# Mutating a minibinder against a bacterial histidine kinase domain

The target is a bacterial protein containing a histidine kinase dimerization/phospho-acceptor domain.

Target sequence: SLGELTAGIAHEIQNPLNFVNNFSELNVELIEELKGIRKKVEGDRIQGIGNREQEEEILNDIRENSEKINHHGQRAASIVKGMLQHSRS

Starting binder: SDELIILIIAMAKAALDLVEETIKKVKGKDAFKKVLKNLKKAAEYLKEEIKELKELLIEDGVDEKDFEKEIEKLKKKIKKEQEKAEKKANQ

Predicted starting complex, target first:
């Protein structure tokens, strides 16, 4: 029945959605860290070169998280699509 | 770099499109009530991420018309790759 199917698939959907939520929240936090770094060095010209490298590392972390968000988001969307197609057939 | 920021925004917008499309599919269906709540939370984080990243581009002096054009170009490429991956997984 649909009730039994949705209970089993709900666990399958929760895992990729948890990844999407966790990495999305982490990215917001990393952007806040990036902004903090920029504010700290506005008055220090020499420190700006070293902080640009740190900013690039944070941006690369955000990009990697974004790859995981897209991957798990696609998985969750595919599971929902399959559930809806199955229940309508 | 600003180019990396633009790429990250495009990735976030592609993910947001996917989340919003899924919300439309499950909205109003009681069986998906918890899934819908989690999807809306994901959309909120993605929207905030996009907003904050665009503010960084503006601070860097990047022309808004230029980065919006590049973001949309990259988003289309990302969505095309998502479609290829979906078809390959269904084989």
């Amino acid at each position: 029945s649909l009730g039994e199917l949705t209970a089993g698939i709900a666990h399958e959907i929760q895992n990729p959605l948890n990844f999407v939520n966790n990495f999305s929240e982490l990215n917001v936090e990393l952007i806040e860290e990036l902004k903090g770094i920029r504010k700290k060095v506005e008055g220090d010209r020499i420190q700006g070169i070293g902080n640009r490298e740190q900013e690039e590392e944070i941006l690369n972390d955000i990009r990697e998280n974004s790859e995981k968000i897209n991957h798990h988001g696609q998985r969750a969307a595919s599971i929902v699509k399959g559930m809806l197609q199955h229940s309508r057939s | 770099s600003d180019e990396l920021i633009i790429l990250i925004i495009a990735m976030a917008k592609a993910a947001l499109d996917l989340v919003e499309e899924t919300i439309k599919k499950v909205k109003g269906k009681d069986a998906f009530k918890k899934v819908l709540k989690n999807l809306k939370k994901a959309a909120e984080y993605l929207k905030e991420e996009i907003k904050e990243l665009k503010e960084l581009l503006i601070e860097d002096g990047v022309d808004e018309k230029d980065f919006e054009k590049e973001i949309e170009k990259l988003k289309k490429k990302i969505k095309k790759e998502q479609e290829k991956a979906e078809k390959k997984a269904n084989q």

Nothing here is measured in a lab: the structures are predicted, and each effect is judged by how a computer model rates the interface.

## E52D

What happens when a glutamate in the binder's second helix is shortened to aspartate? E52D scores above the starting design and becomes the reference, the design that further mutations are made on and compared with.

E52 lies against target I31 and K35. D52 keeps those contacts and forms a salt bridge with K35, although it also sits near the like charge of target E32. The shorter side chain may place its carboxylate better for the lysine. Elsewhere, binder F32 picks up target I9, and binder L56 loses K35.

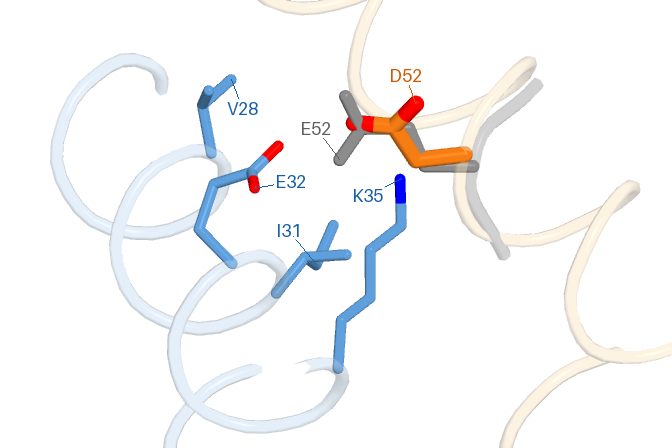
E52D beside target I31, E32 and K35, with the old side chain in gray, the new one in orange and target residues in blue. The close-ups each come from a single predicted structure, whose polar contacts are dashed; the text follows the consensus of the predictions, so the two can differ.

## V26Y

How does a tyrosine fare in place of a valine in the first helix? V26Y ranks about level with the reference and is not kept.

V26 rests on target V80, whereas Y26 lies against target I9 and I13 and hydrogen-bonds to E12. The binder also adopts a different pose, so these contacts cannot be read as a simple local swap.

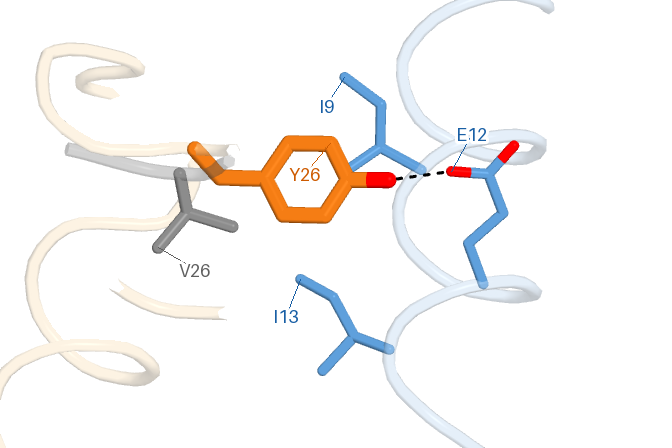
V26Y with target I9, E12 and I13, the old binder superimposed on the new pose.

## E48K/E49I

What if two neighboring glutamates in the second helix become lysine and isoleucine? The predicted effect of E48K/E49I is positive, and this design, which retains D52, becomes the reference.

Binder E48 touches target V28 but sits near the negative charge of target E32. K48 keeps V28 and turns that repulsion into a salt bridge, though it is close to the positive target K35. Binder E49 contacts target N27 and I31, and I49 extends this to S24 and V28. Elsewhere, binder F32 gains target I13, while binder E59 loses its salt bridge to target R38.

Both better charge matching and a nonpolar side chain against V28 and I31 are plausible reasons for the gain. Since the mutations arrive together, neither can take the credit alone.

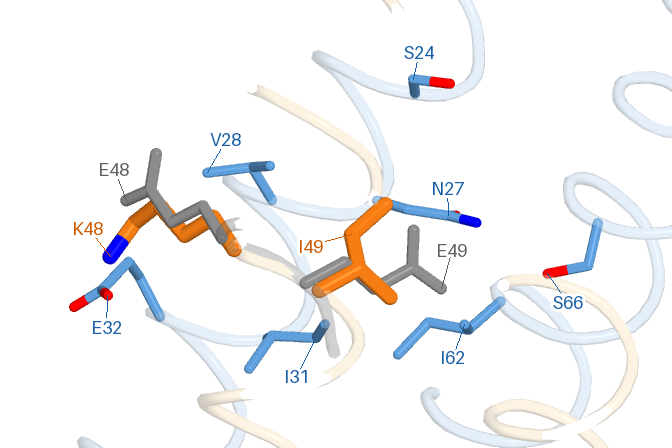
E48K/E49I with target S24, N27, V28, I31 and E32.

## A85S

Does adding a hydroxyl in the third helix matter? A85S leaves the ranking essentially unchanged, and the reference stands.

A85 has no consistent contact with the target, and S85 only grazes target Q74. The position seems too peripheral for so small a change to count.

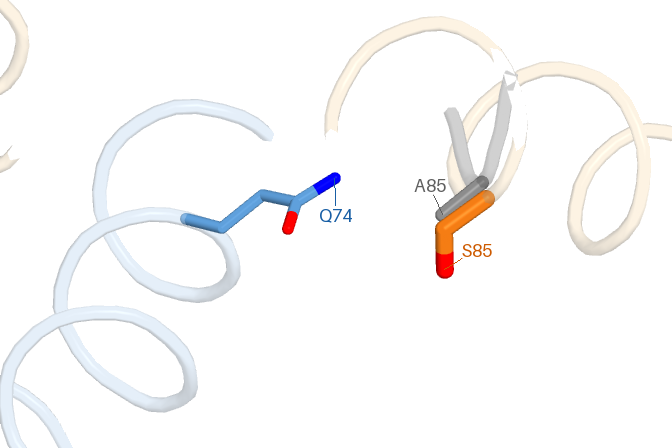
A85S near target Q74.

## F32H/L46Y

What comes of a histidine in the loop after the first helix, paired with a tyrosine in the second helix? F32H/L46Y scores below the reference and is dropped.

Binder F32 sits against target A10, I13 and M83, a nonpolar patch well suited to a phenyl ring. The more polar H32 touches A7 and A10, giving up I13 and M83. Binder L46 only brushes target S24 and I69, while Y46 rests on V20 and I69. Farther away, binder Q82 loses its hydrogen bond to target N70.

Poorer coverage of the nonpolar patch could explain the decline, but the bulkier tyrosine may also contribute.

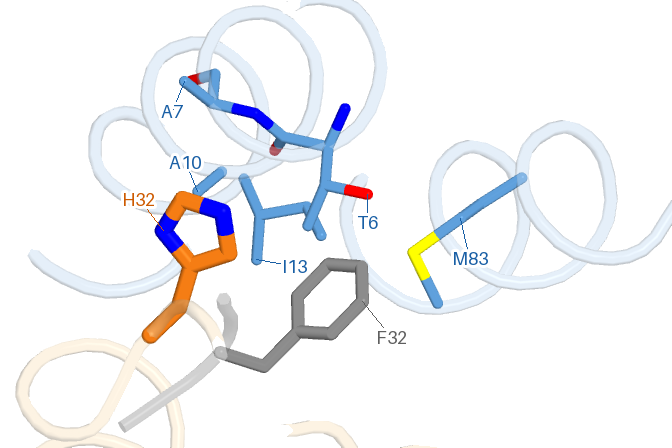
F32H with target A7, A10, I13 and M83.

## L18E/Q82L

How does the design respond to a new acid in the first helix and a new leucine in the third? L18E/Q82L has no clear predicted effect and is not carried forward.

Binder L18 touches target Q74, and E18 touches both Q74 and A77. Binder Q82 hydrogen-bonds to target N70. The leucine side chain cannot do that, but L82 lies against N70 and Q74 and makes a backbone hydrogen bond with Q74. This largely polar surface may accept either chemistry, or the two mutations may offset each other.

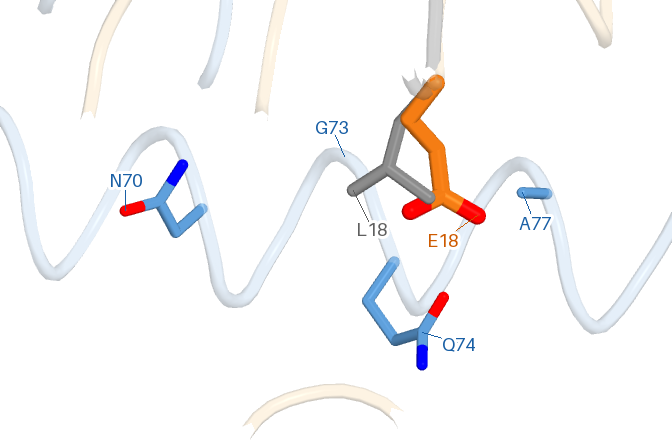
L18E with target N70, Q74 and A77.

## L4H

What does a histidine do near the start of the first helix? L4H scores about the same as the reference, so L4 stays.

Both side chains lie against target L59, N60 and R63, and H4 adds hydrogen bonds to target E56 and R63. Such bonds may bring little at an exposed site, where water can already satisfy the polar groups.

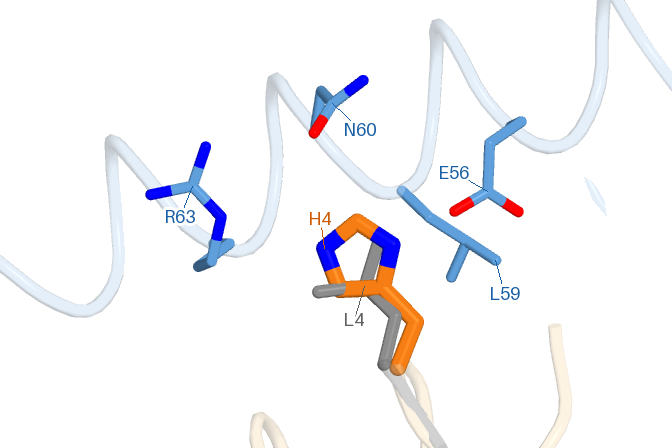
L4H with target E56, L59, N60 and R63.

## E59N

Does the charge at the end of the second helix matter? The predicted effect of E59N is neutral, and the reference is unchanged.

In the reference, binder E59 makes only glancing contact with target R38, and N59 has no lasting contact at all. With the earlier salt bridge already gone, there is probably little left to lose.

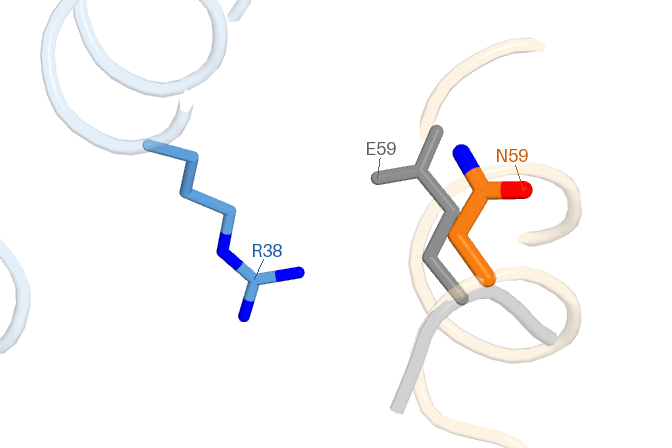
E59N near target R38.

## Y45L

What if leucine replaces the tyrosine in the middle of the second helix? Y45L ranks neither higher nor lower to any clear degree and is set aside.

Y45 spans target S24, E25 and V28. The smaller L45 keeps S24 and E25 but no longer reaches V28. Meanwhile, binder K34, V35 and K41 gain contacts with target Q14, L17 and N21, respectively, which might make up the difference.

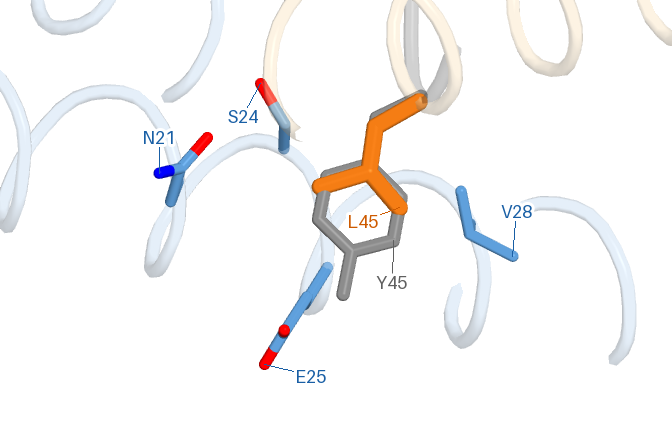
Y45L with target S24, E25 and V28.

## Y45M

And how does methionine do at the same position? Y45M scores on a par with the reference, which keeps its tyrosine.

The flexible M45 retains target S24, E25 and V28 and adds N21, while binder D52 slips off target I31. Taken with the leucine result, this suggests that position 45 needs no aromatic ring and accepts several sizable, mostly nonpolar side chains.

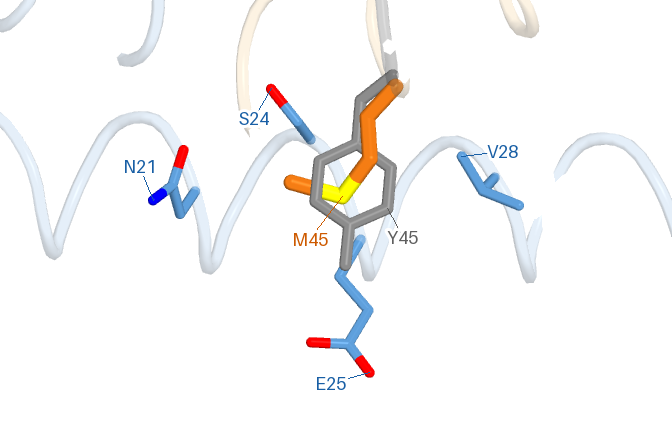
Y45M with target N21, S24, E25 and V28.

## S1D

What follows from putting an aspartate at the binder's N-terminus? S1D makes no real difference to the ranking and is not adopted.

S1 forms a backbone hydrogen bond with target E56. D1 loses it and brings a negative charge near target E55, and binder I8 and D52 lose contact with target L59 and I31, respectively. These changes look unfavorable, so the contacts do not explain the even result.

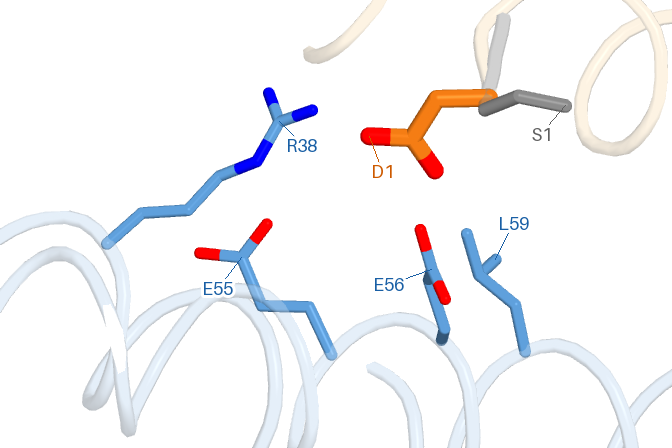
S1D near target E55, E56 and L59.

## K48A/I49L

How do alanine and leucine compare with lysine and isoleucine in the second helix? The predicted effect of K48A/I49L is strongly negative, and the reference stays.

A48 has no stable target contact, so the packing on target V28 and the salt bridge to target E32 both disappear. L49 holds only target N27, losing the contacts I49 makes with S24, V28 and I31. Neither position now covers V28, which may account for the large drop.

Leucine and isoleucine have the same size but branch at different carbons, so shape may matter here as well as hydrophobicity. This step cannot separate that from the loss of the lysine.

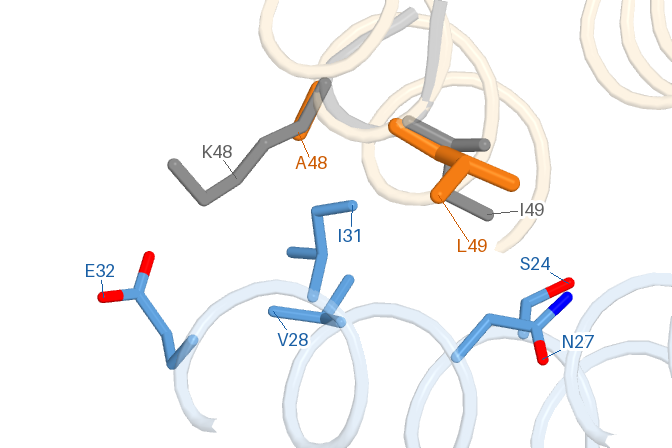
K48A/I49L with target S24, N27, V28, I31 and E32.

## M11E/T22Y

What happens with a glutamate and a tyrosine placed along the first helix? M11E/T22Y ranks lower than the reference and is discarded.

Binder M11 lies against target S66 and E67, with a backbone hydrogen bond to N70. E11 keeps that bond and gains a salt bridge to target R63 and a hydrogen bond to S66, but it sits near the like charge of E67. Binder T22 touches target V80, and Y22 adds A77. However, binder K25 loses target V80 and L84, and binder V26 loses V80.

Repulsion at position 11 or a large ring displacing its neighbors could each be responsible. Either way, a new salt bridge does not guarantee a better prediction.

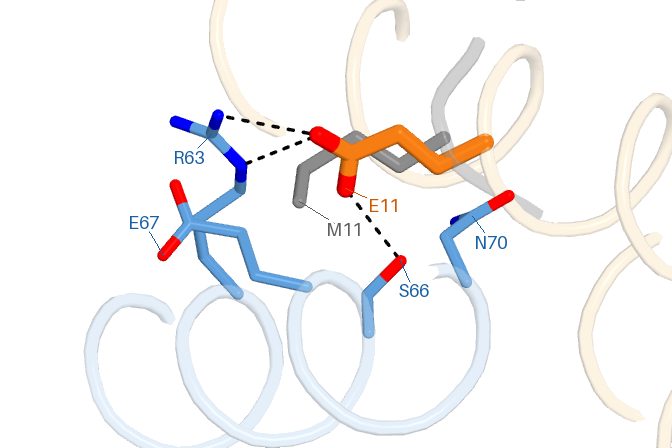
M11E with target R63, S66, E67 and N70.

## K29P

What does a proline do in the loop between the first two helices? K29P scores much like the reference and is not retained.

K29 only skims target L84, and P29 makes no persistent contact. Binder F32 also loses target I13 without an evident cost, so that contact alone seems unlikely to explain the decline with F32H/L46Y.

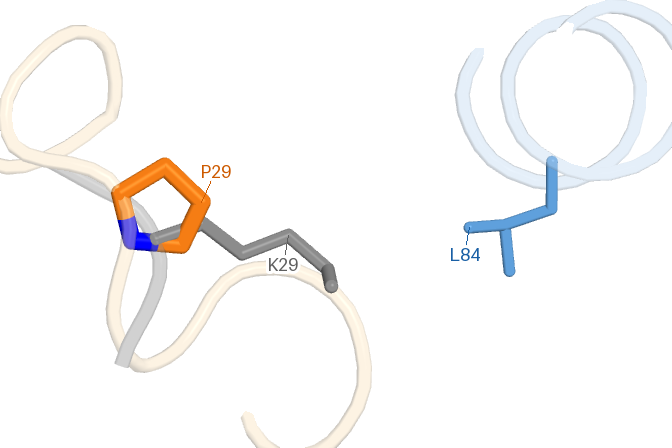
K29P near target L84.

## T22Q/K48Q

How does glutamine fare in both the first and second helices? T22Q/K48Q ranks alongside the reference and does not replace it.

Binder position 22 trades target V80 for A77. Q48 gives up the salt bridge to target E32, sheds the repulsion from target K35 and only brushes V28. Unless Q22 is compensating, the K48 salt bridge appears dispensable while I49 is present. That points toward position 49 in the earlier paired mutations, although no step tests it alone.

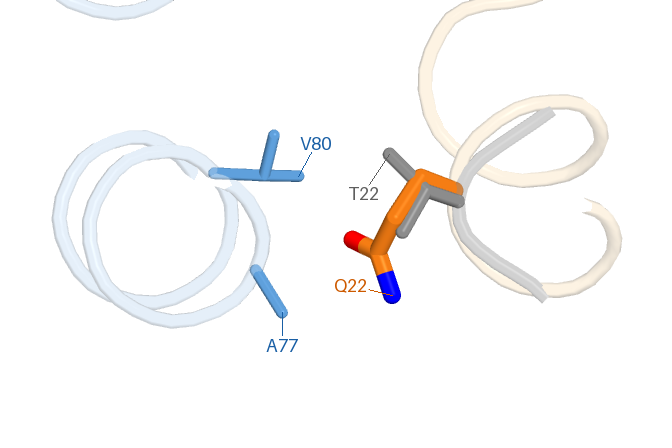
T22Q with target A77 and V80.

## K29R

Does arginine behave differently from lysine in the first loop? K29R brings no appreciable change in ranking, so K29 remains.

K29 has a slight contact with target L84, and R29 has similarly slight ones with M83 and L84. As proline is also tolerated, this side chain probably contributes little to the interface.

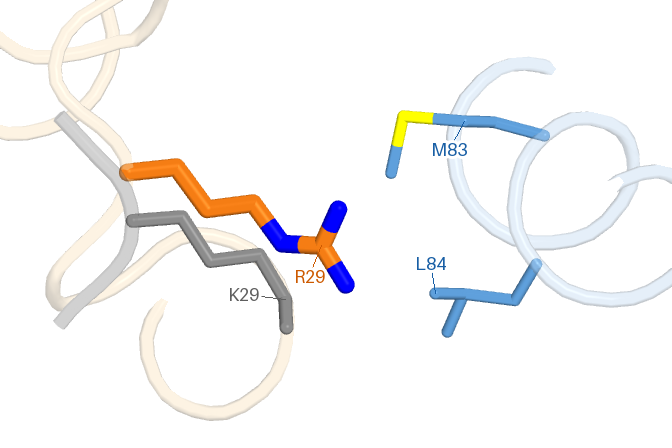
K29R near target M83 and L84.

## What this target wants from a binder

The best design overall carries E48K/E49I/E52D. It ranks higher than the starting binder, and its interface is predicted with confidence.

Final sequence: SDELIILIIAMAKAALDLVEETIKKVKGKDAFKKVLKNLKKAAEYLKKIIKDLKELLIEDGVDEKDFEKEIEKLKKKIKKEQEKAEKKANQ

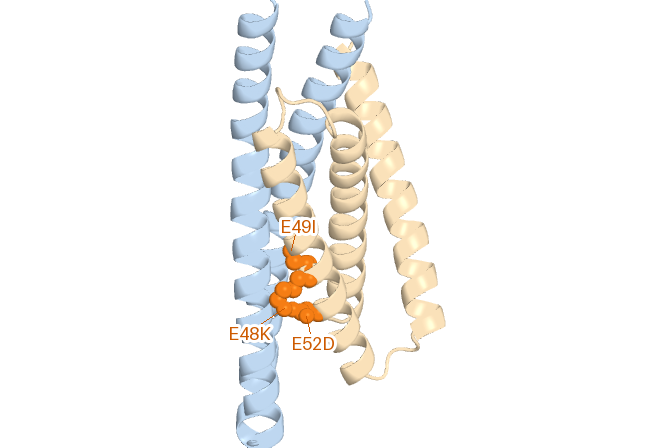
The whole final complex, with the target in pale blue, the binder in pale orange and the side chains of E48K/E49I/E52D as orange spheres.

The predictions are most responsive where the binder's second helix meets the target from S24 to K35. They favor isoleucine at binder position 49, covering target V28 and I31, and aspartate at 52, paired with target K35. Lysine at 48 complements target E32, though glutamine is tolerated in the pairing tried. Position 45 accepts tyrosine, leucine or methionine.

The rest of the modelled interface relies largely on nonpolar side chains. Binder L4, I5 and I8 gather around target L59, binder F32, V35 and L39 cover target A10, I13, L17 and M83, and binder T22, K25 and V26 meet target V80. Salt bridges link binder D60 to target R38 and binder E86 to target K81. Several of these positions are never mutated, so their importance is inferred from the structure alone.

The predictions argue most strongly against K48A/I49L, which thins the packing around target V28 and I31, and also against F32H/L46Y and M11E/T22Y. Single mutations at binder positions 1, 4, 29, 59 and 85 make little difference. Overall, the predictions favor a close nonpolar fit at target V28 and I31, flanked by complementary charges.